Designing a minibinder against MoeB

Our target was the molybdopterin biosynthesis protein MoeB from Stappiaceae, or possibly one domain of it, with this sequence: MKISKLFSLFARFDRLSPGDAYEGSLRGDVTIIDVRTPNEWKATGSPKSSRRICQNDKDFEAAVLGLLEAAPDTTLALSCLSGSRAKSAARRLRKVGLTNLKIVEGGISKWVQGGLPVDT

The site was a patch of helices and loops mixing hydrophobic, polar and charged side chains. We began with this 71-residue minibinder: QESLEERRKRAWRRFQRRMEAFQEVDDPADDEAEPKNPGNPGNPKDRLEELERQLMEALIEYIKVLRARRQ

In silico complex, binder last:
Amino acid sequence: MKISKLFSLFARFDRLSPGDAYEGSLRGDVTIIDVRTPNEWKATGSPKSSRRICQNDKDFEAAVLGLLEAAPDTTLALSCLSGSRAKSAARRLRKVGLTNLKIVEGGISKWVQGGLPVDT
Amino acid sequence: QESLEERRKRAWRRFQRRMEAFQEVDDPADDEAEPKNPGNPGNPKDRLEELERQLMEALIEYIKVLRARRQ
């Protein structure tokens, strides 16, 4: 890890409510990434309009960077079950230079709690 | 014999309890760099993993009830 990035790695991540993330995705301002496993996607579905990219895949960072090539100004909003794993995924992306990162507050759990649509 | 609405209310309450339990131990500022609390000798990672498992089970049950209502 480069020393110059150490100070930014301790910064908290901004959060985005599920409703705001969904509305932003409909406008094209937000790209929601479901970072959970395929088994979890199958069991619950994913937030509607989200992209499924498992953080355990060896190609995780490259797949996310590929999204920015097509849409460089999009806000990347990471979603997991409840928020905890999304922070780990966001830290990894920050280490490779991404800065426009937010956490979907409460992940799929808060998404379902709020009545937002889920894709199977 | 429990009605679908009673099952929905029970599944919802269980799901809410699991959400609350997880939020009680989740600290986004501390996850990245802060040392573990030396006065709390349990393994916080194992506790968080158990709470996540419980939340997932409650969420799945709630989703099953929501899907059953649509029929």
């Amino acid at each position: 890890m480069k020393i110059s990035k150490l100070f930014s790695l301790f910064a908290r991540f901004d959060r985005l409510s599920p409703g705001d993330a969904y509305e932003g995705s409909l406008r094209g301002d937000v790209t929601i990434i479901d970072v959970r496993t395929p088994n979890e996607w199958k069991a619950t579905g994913s937030p509607k309009s989200s992209r499924r990219i498992c953080q355990n895949d060896k190609d995780f960072e490259a797949a996310v960077l590929g999204l920015l090539e097509a849409a460089p100004d999009t806000t990347l909003a990471l979603s997991c079950l409840s928020g905890s794993r999304a922070k780990s995924a966001a830290r990894r992306l920050r280490k490779v230079g991404l800065t426009n990162l937010k956490i979907v507050e409460g992940g799929i759990s808060k998404w379902v709690q709020g009545g937002l649509p889920v894709d199977t | 014999q429990e009605s679908l609405e009673e099952r929905r209310k029970r599944a919802w309450r269980r799901f809410q309890r699991r959400m609350e339990a997880f939020q009680e131990v989740d600290d986004p500022a501390d996850d990245e760099a802060e040392p573990k609390n030396p006065g709390n000798p349990g393994n916080p990672k194992d506790r968080l993993e158990e709470l996540e498992r419980q939340l997932m089970e409650a969420l799945i049950e709630y989703i099953k009830v929501l899907r059953a209502r649509r029929q």

The binder's first helix lay against target S109, K110 and Q113 and reached S82 and S84, while its third covered target T44, L81, I108 and V112. Nothing here was measured: the structures were modelled, and each verdict on binding came from a computer's rating of the interface. A script chose the swaps, all in the binder, and each mutant was compared with its parent, the best design up to that point.

1. The mutant with L48->Q, E52->K, L59->R and I63->T scored far below the parent, and could not be placed reliably on the target. Binder L59 and I63 had covered target T44 and V112, and E52 had paired with target R85. Burying an arginine or reversing that charge could each have done the damage.

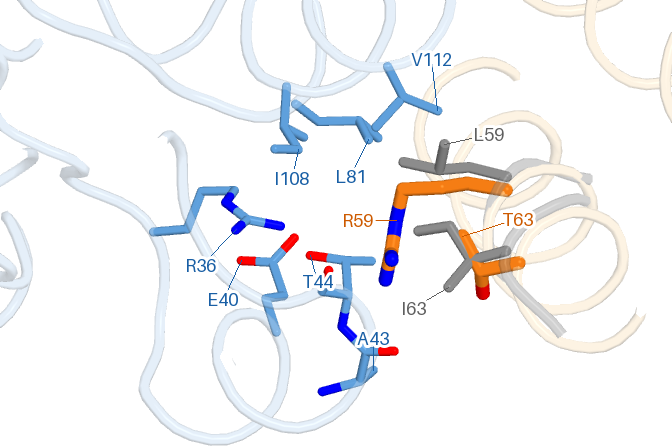
L59->R and I63->T laid onto the parent's pose near target T44, I108 and V112, with old side chains gray, new ones orange and target residues blue. Each close-up shows one of several predicted models, with close polar atoms joined by dashes; the text follows the consensus of the predictions, so the two can differ.

2. W12->F with E32->Y underperformed in silico. The smaller ring at binder position 12 still rested on target Q113, but binder Q16 no longer did. Y32 found no lasting partner, where the glutamate had grazed target F10. A looser fit around Q113 may explain the loss.

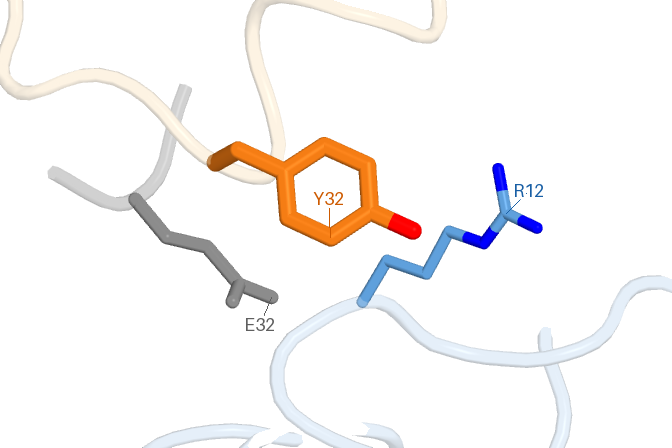
E32->Y near target R12, with the parent laid onto the new pose.

3. Together, F15->A, D26->S, P28->L and M56->D gave a mutant predicted to bind far more weakly. No dependable pose emerged. The swaps removed a ring from target S109 and Q113 and a salt bridge from K87. They also put an acid where methionine had met target E40 and L81, plausibly causing repulsion.

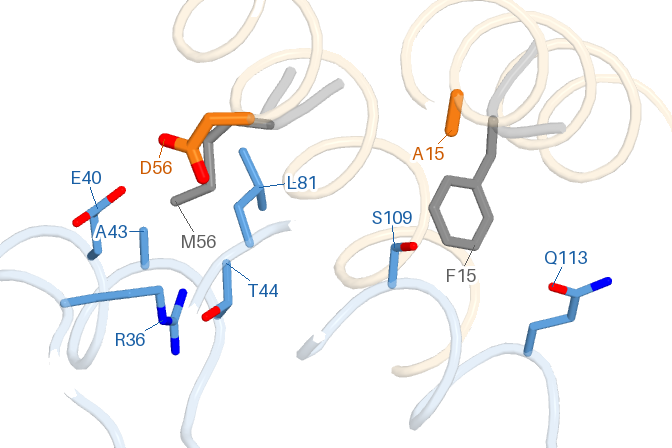
M56->D and F15->A with target E40, T44, L81, S109 and Q113.

4. M19->L with E52->V scored far below the parent, leaving the binding mode uncertain. Binder M19 had lain across target S109 and K110, and leucine branches where methionine is slender. Valine, meanwhile, could not replace the salt bridge to target R85. Either change might have been responsible.

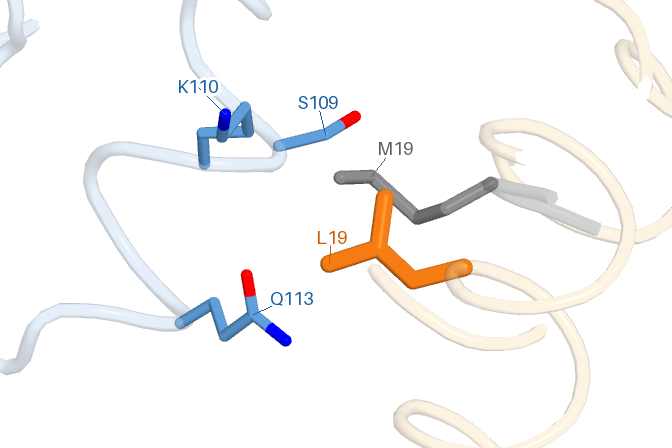
M19->L with target S109, K110 and Q113.

5. A mutant combining P28->G, A29->W, E32->R and R67->F underperformed in silico. The new arginine sat close to target R12, and binder D26 lost its salt bridge to target K87. Neither G28 nor W29 held onto the target. Poorer charge matching seemed the likeliest cause, though no swap was tested separately.

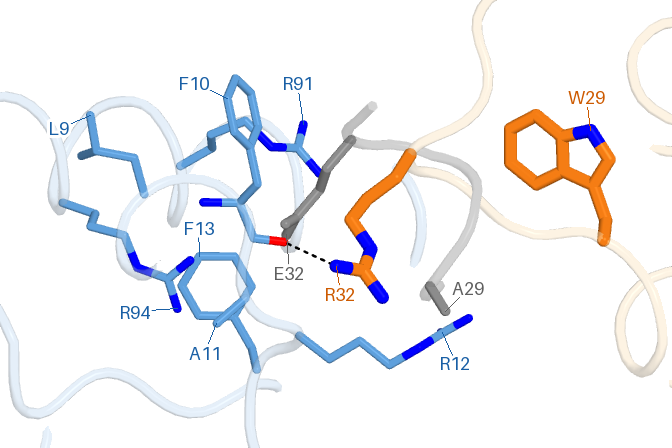
E32->R and A29->W with target F10, R12, F13, R91 and R94.

6. F22->N outperformed the parent in silico and was carried forward. Phenylalanine had pressed against target S82 and S84, whereas asparagine only brushed S82, and binder E52 now settled against target L81. Why would less contact at position 22 help? Two serines make a polar surface, which may suit a small amide better than a bulky ring.

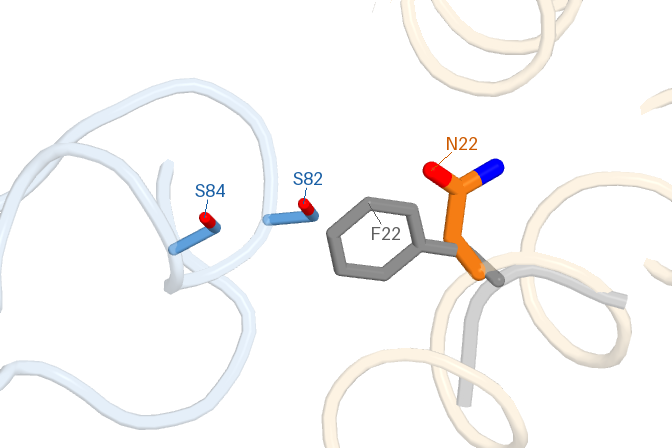
F22->N with target S82 and S84.

7. With W12->S and L59->W, predicted binding was far weaker, and no convincing complex formed. Serine took away the broad ring that had faced target Q113. At position 59, tryptophan may have been too large for the space leucine had filled among target T44, I108 and V112.

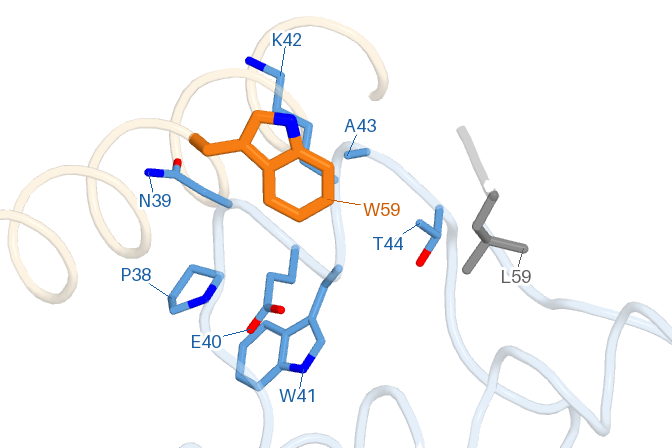
L59->W laid onto the parent's pose near target E40, W41, A43 and T44.

8. F15->L, M19->P, E52->Q and L55->Y together scored far below the parent, with no trustworthy pose to inspect. Proline tends to break a helix, glutamine lacks the charge that had paired with target R85, and tyrosine added bulk where leucine had met target L81 and S109. Any of these could have contributed.

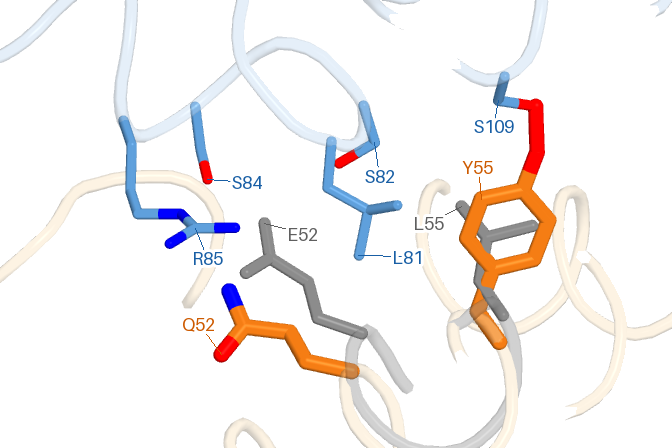
L55->Y and E52->Q with target L81, S82, R85 and S109.

9. L59->A underperformed by a wide margin in silico. This single swap was enough to leave the binder without a well-defined position. Leucine had reached target T44, I108 and V112, and a methyl group presumably left that largely hydrophobic patch unfilled, suggesting that binder L59 served as an anchor.

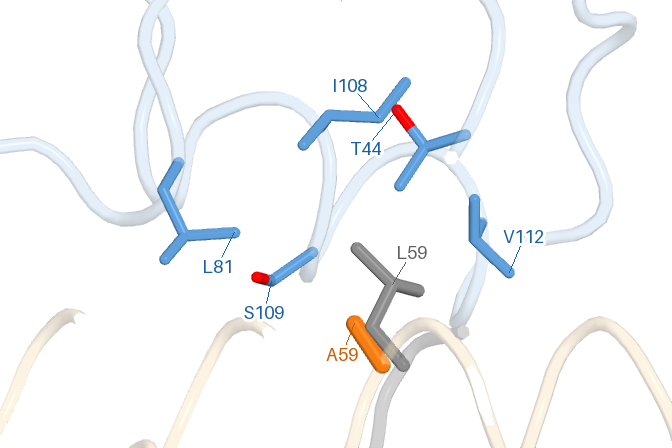
L59->A with target T44, L81, I108, S109 and V112.

10. The mutant carrying F15->I, N22->F, P28->A and L55->F was predicted to bind much more weakly, and its placement was unresolved. It restored the less favored ring beside target S82, and it reshaped binder positions 15 and 55, which had both touched target S109. Crowding at 55 was one possible cause.

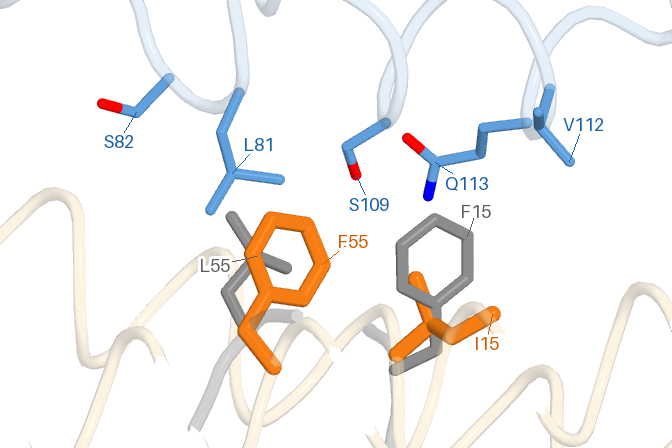
L55->F and F15->I with target L81, S82, S109, V112 and Q113.

11. Y62->W scored about level with the parent and was not kept. Tyrosine had leaned on target V112, while tryptophan only skimmed it. The larger ring bought nothing, and the lighter contact cost little, so this position appeared to tolerate some change of shape.

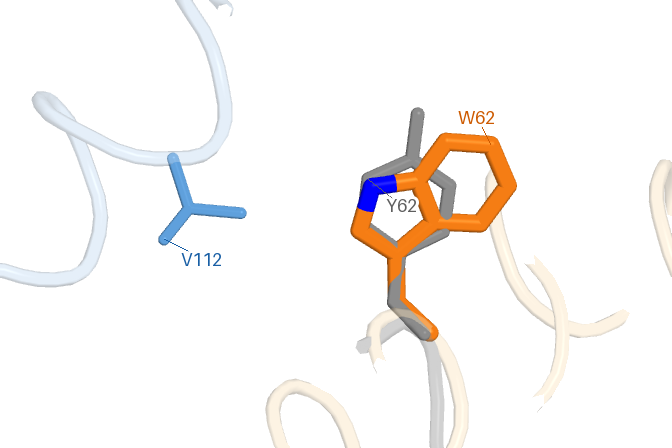
Y62->W with target V112.

12. F15->T with M19->L scored below the parent. The binder shifted: T15 let go of target S109 and Q113, and L19 moved over to target S82. Binder W12 picked up target S109 and V112, but the third helix lost contacts with L81, I108 and V112. The original pair had probably helped hold the first helix in register.

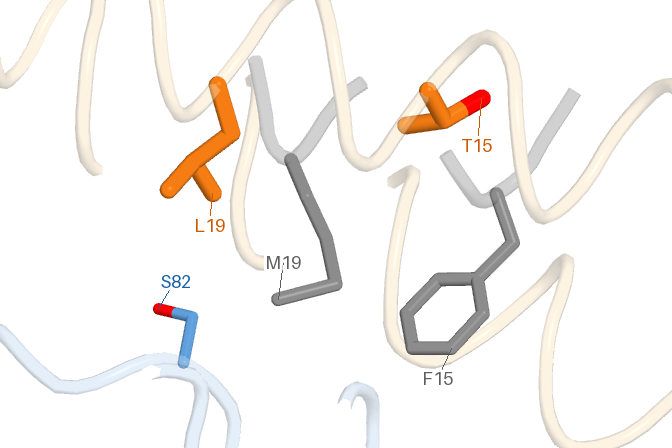
M19->L and F15->T near target S82, with the parent laid onto the new pose.

13. M19->I with M56->W was predicted to bind more tightly, and this mutant became the parent. Isoleucine kept methionine's contacts with target S109, K110 and Q113. Tryptophan kept target E40, T44 and L81 and added A43. Elsewhere, binder E52 gained a hydrogen bond to target S82 and F15 reached target V112, although some third-helix packing was lost. The broad indole may have covered its patch better, but neither swap was tried alone.

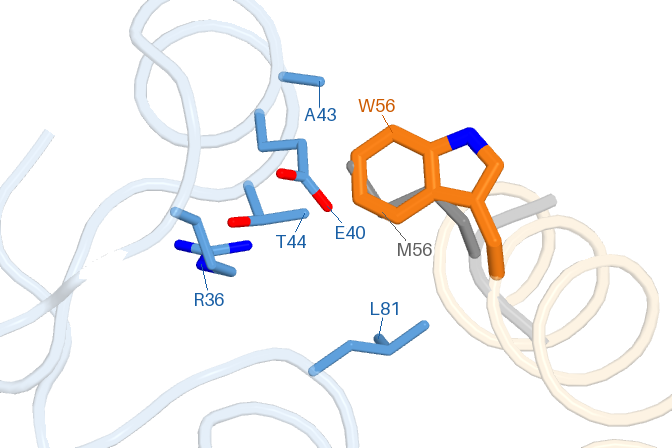
M56->W with target R36, E40, A43, T44 and L81.

14. Q16->G left predicted binding essentially unchanged, and the parent stayed. Glutamine had both lain against target Q113 and hydrogen-bonded to it, while glycine hardly reached it. That bond apparently added little, perhaps because water can satisfy such polar groups about as well.

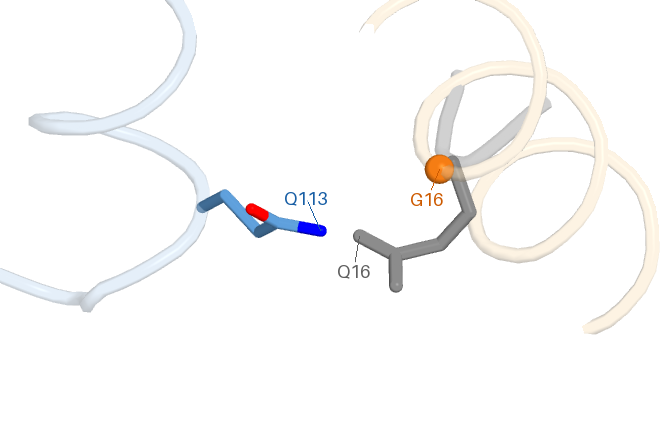
Q16->G with target Q113.

15. D26->N scored on a par with the parent and was not carried forward. Aspartate had formed salt bridges with target R15 and K87. Asparagine instead made a backbone hydrogen bond to target R15 and a hydrogen bond to S82. One set of polar contacts seemed to compensate for the other.

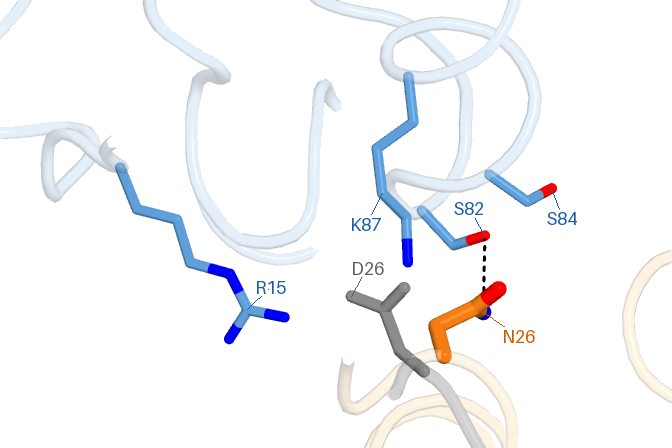
D26->N with target R15, S82, S84 and K87.

16. Combining I19->Y, D27->E, L59->F and Y62->A gave a mutant that underperformed heavily in silico and had no credible docked arrangement. Rings replaced the aliphatic side chains facing target S109 and K110 on one side and T44 and V112 on the other, while alanine removed more cover from V112. Poor shape matching was a reasonable suspect.

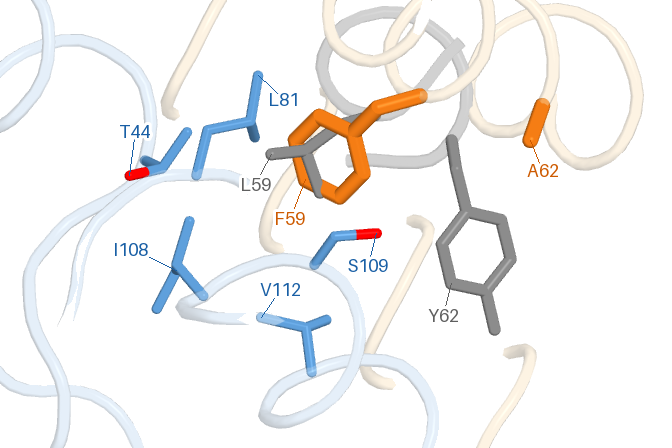
L59->F and Y62->A with target T44, L81, I108, S109 and V112.

17. F15->L, Q16->G, K36->G and N43->R together scored above the parent, and all four were kept. Binder L15 retained target Q113 but gave up S109 and V112, and G16 lost glutamine's hydrogen bond. Binder W12 gained backbone-mediated hydrogen bonds with target Q113, and Q23 bonded to target E105. Smaller side chains may have let the first helix settle differently. Still, Q16->G alone had been neutral, and the loop swaps, despite making no stable target contact, could have acted indirectly.

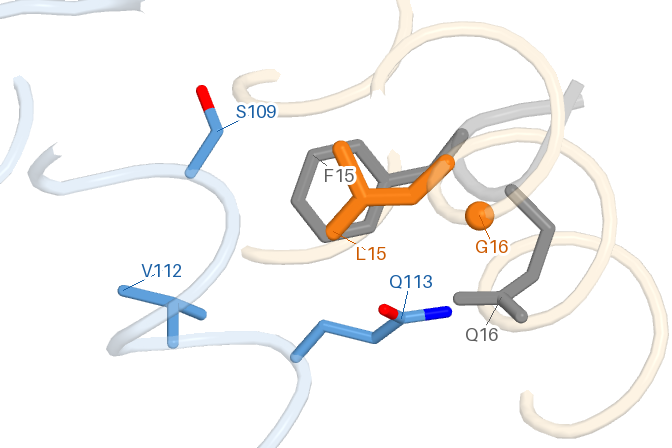
F15->L and Q16->G with target S109, V112 and Q113.

18. R17->K with A68->E roughly matched the parent in silico, and neither swap was retained. Neither position engaged the target consistently before or after, which probably explains the indifference. Binder E32 gained contact with target F10, without evident benefit.

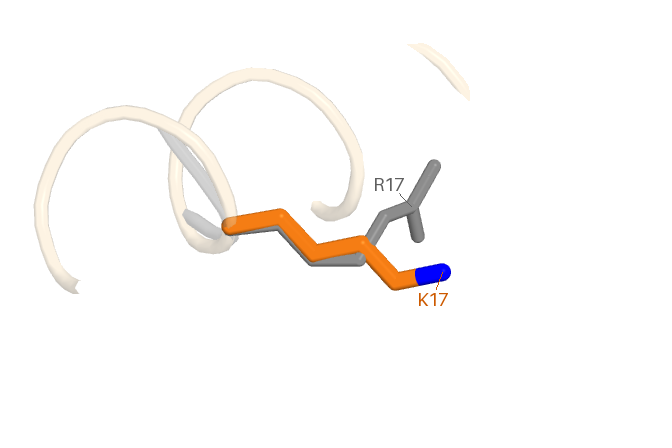
R17->K, with no target residue close enough to be drawn.

19. For P28->L with D31->E, predicted binding was about the same, so the parent stood. Binder P28 had rested on target R12, and D31 had engaged target R12, F13 and R15. Of these, only a glancing touch between E31 and R12 survived. Binder D27 and D30 took up salt bridges with target R15, suggesting that neighboring acids could cover for one another.

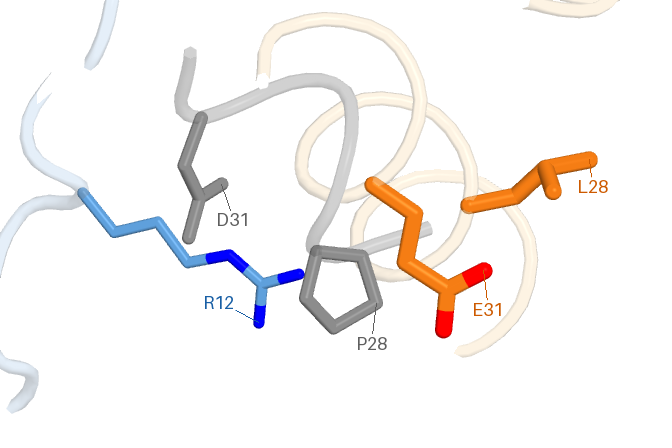
D31->E and P28->L near target R12, with the parent laid onto the new pose.

The best design overall was mutant 17, which scored far above the starting binder and had a confidently modelled interface. It carried F15->L, Q16->G, M19->I, F22->N, K36->G, N43->R and M56->W, giving this sequence: QESLEERRKRAWRRLGRRIEANQEVDDPADDEAEPGNPGNPGRPKDRLEELERQLWEALIEYIKVLRARRQ

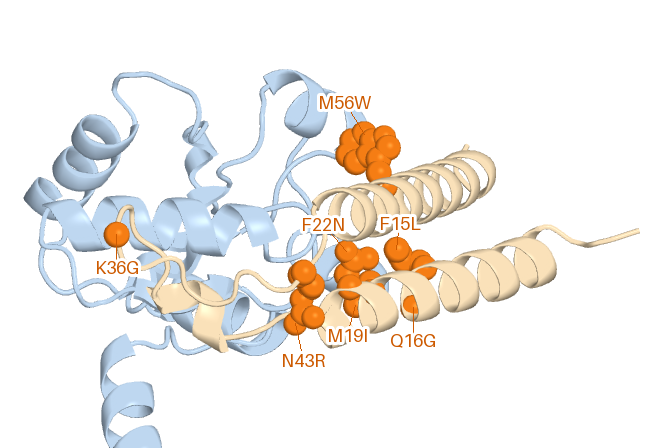
The whole final complex, with the target pale blue, the binder pale orange and side chains that differ from the start as orange spheres.

So what did this target want from a binder? The predictions favored a closely fitted hydrophobic face on the third helix. The clearest requirement was leucine at binder position 59, against target T44 and V112: alanine alone was very costly, and arginine, phenylalanine and tryptophan appeared only in mutants that scored far lower. Around it, the favored design had L55 on target L81 and S109, a broad W56 across target E40, A43, T44 and L81, and I63 on target T44. Either tyrosine or tryptophan served at 62. Binder E52, near target S82 and R85, looked worth keeping, although it was never swapped alone.

On the first helix, the predictions favored binder W12 and L15 against target Q113, I19 across target S109, K110 and Q113, and a small polar asparagine at 22 beside target S82. Of those, only the asparagine's benefit was isolated. The binder's acidic stretch from 26 to 32 suited the target's basic R12, R15 and K87, and tolerated some exchange of partners.

The predictions argued most directly against shrinking binder position 59 or placing phenylalanine at 22. With less certainty, because those swaps came in groups, they also argued against rings at 55 or 59, charges at 56 or 59, leucine, proline or tyrosine at 19, and a positive charge beside target R12.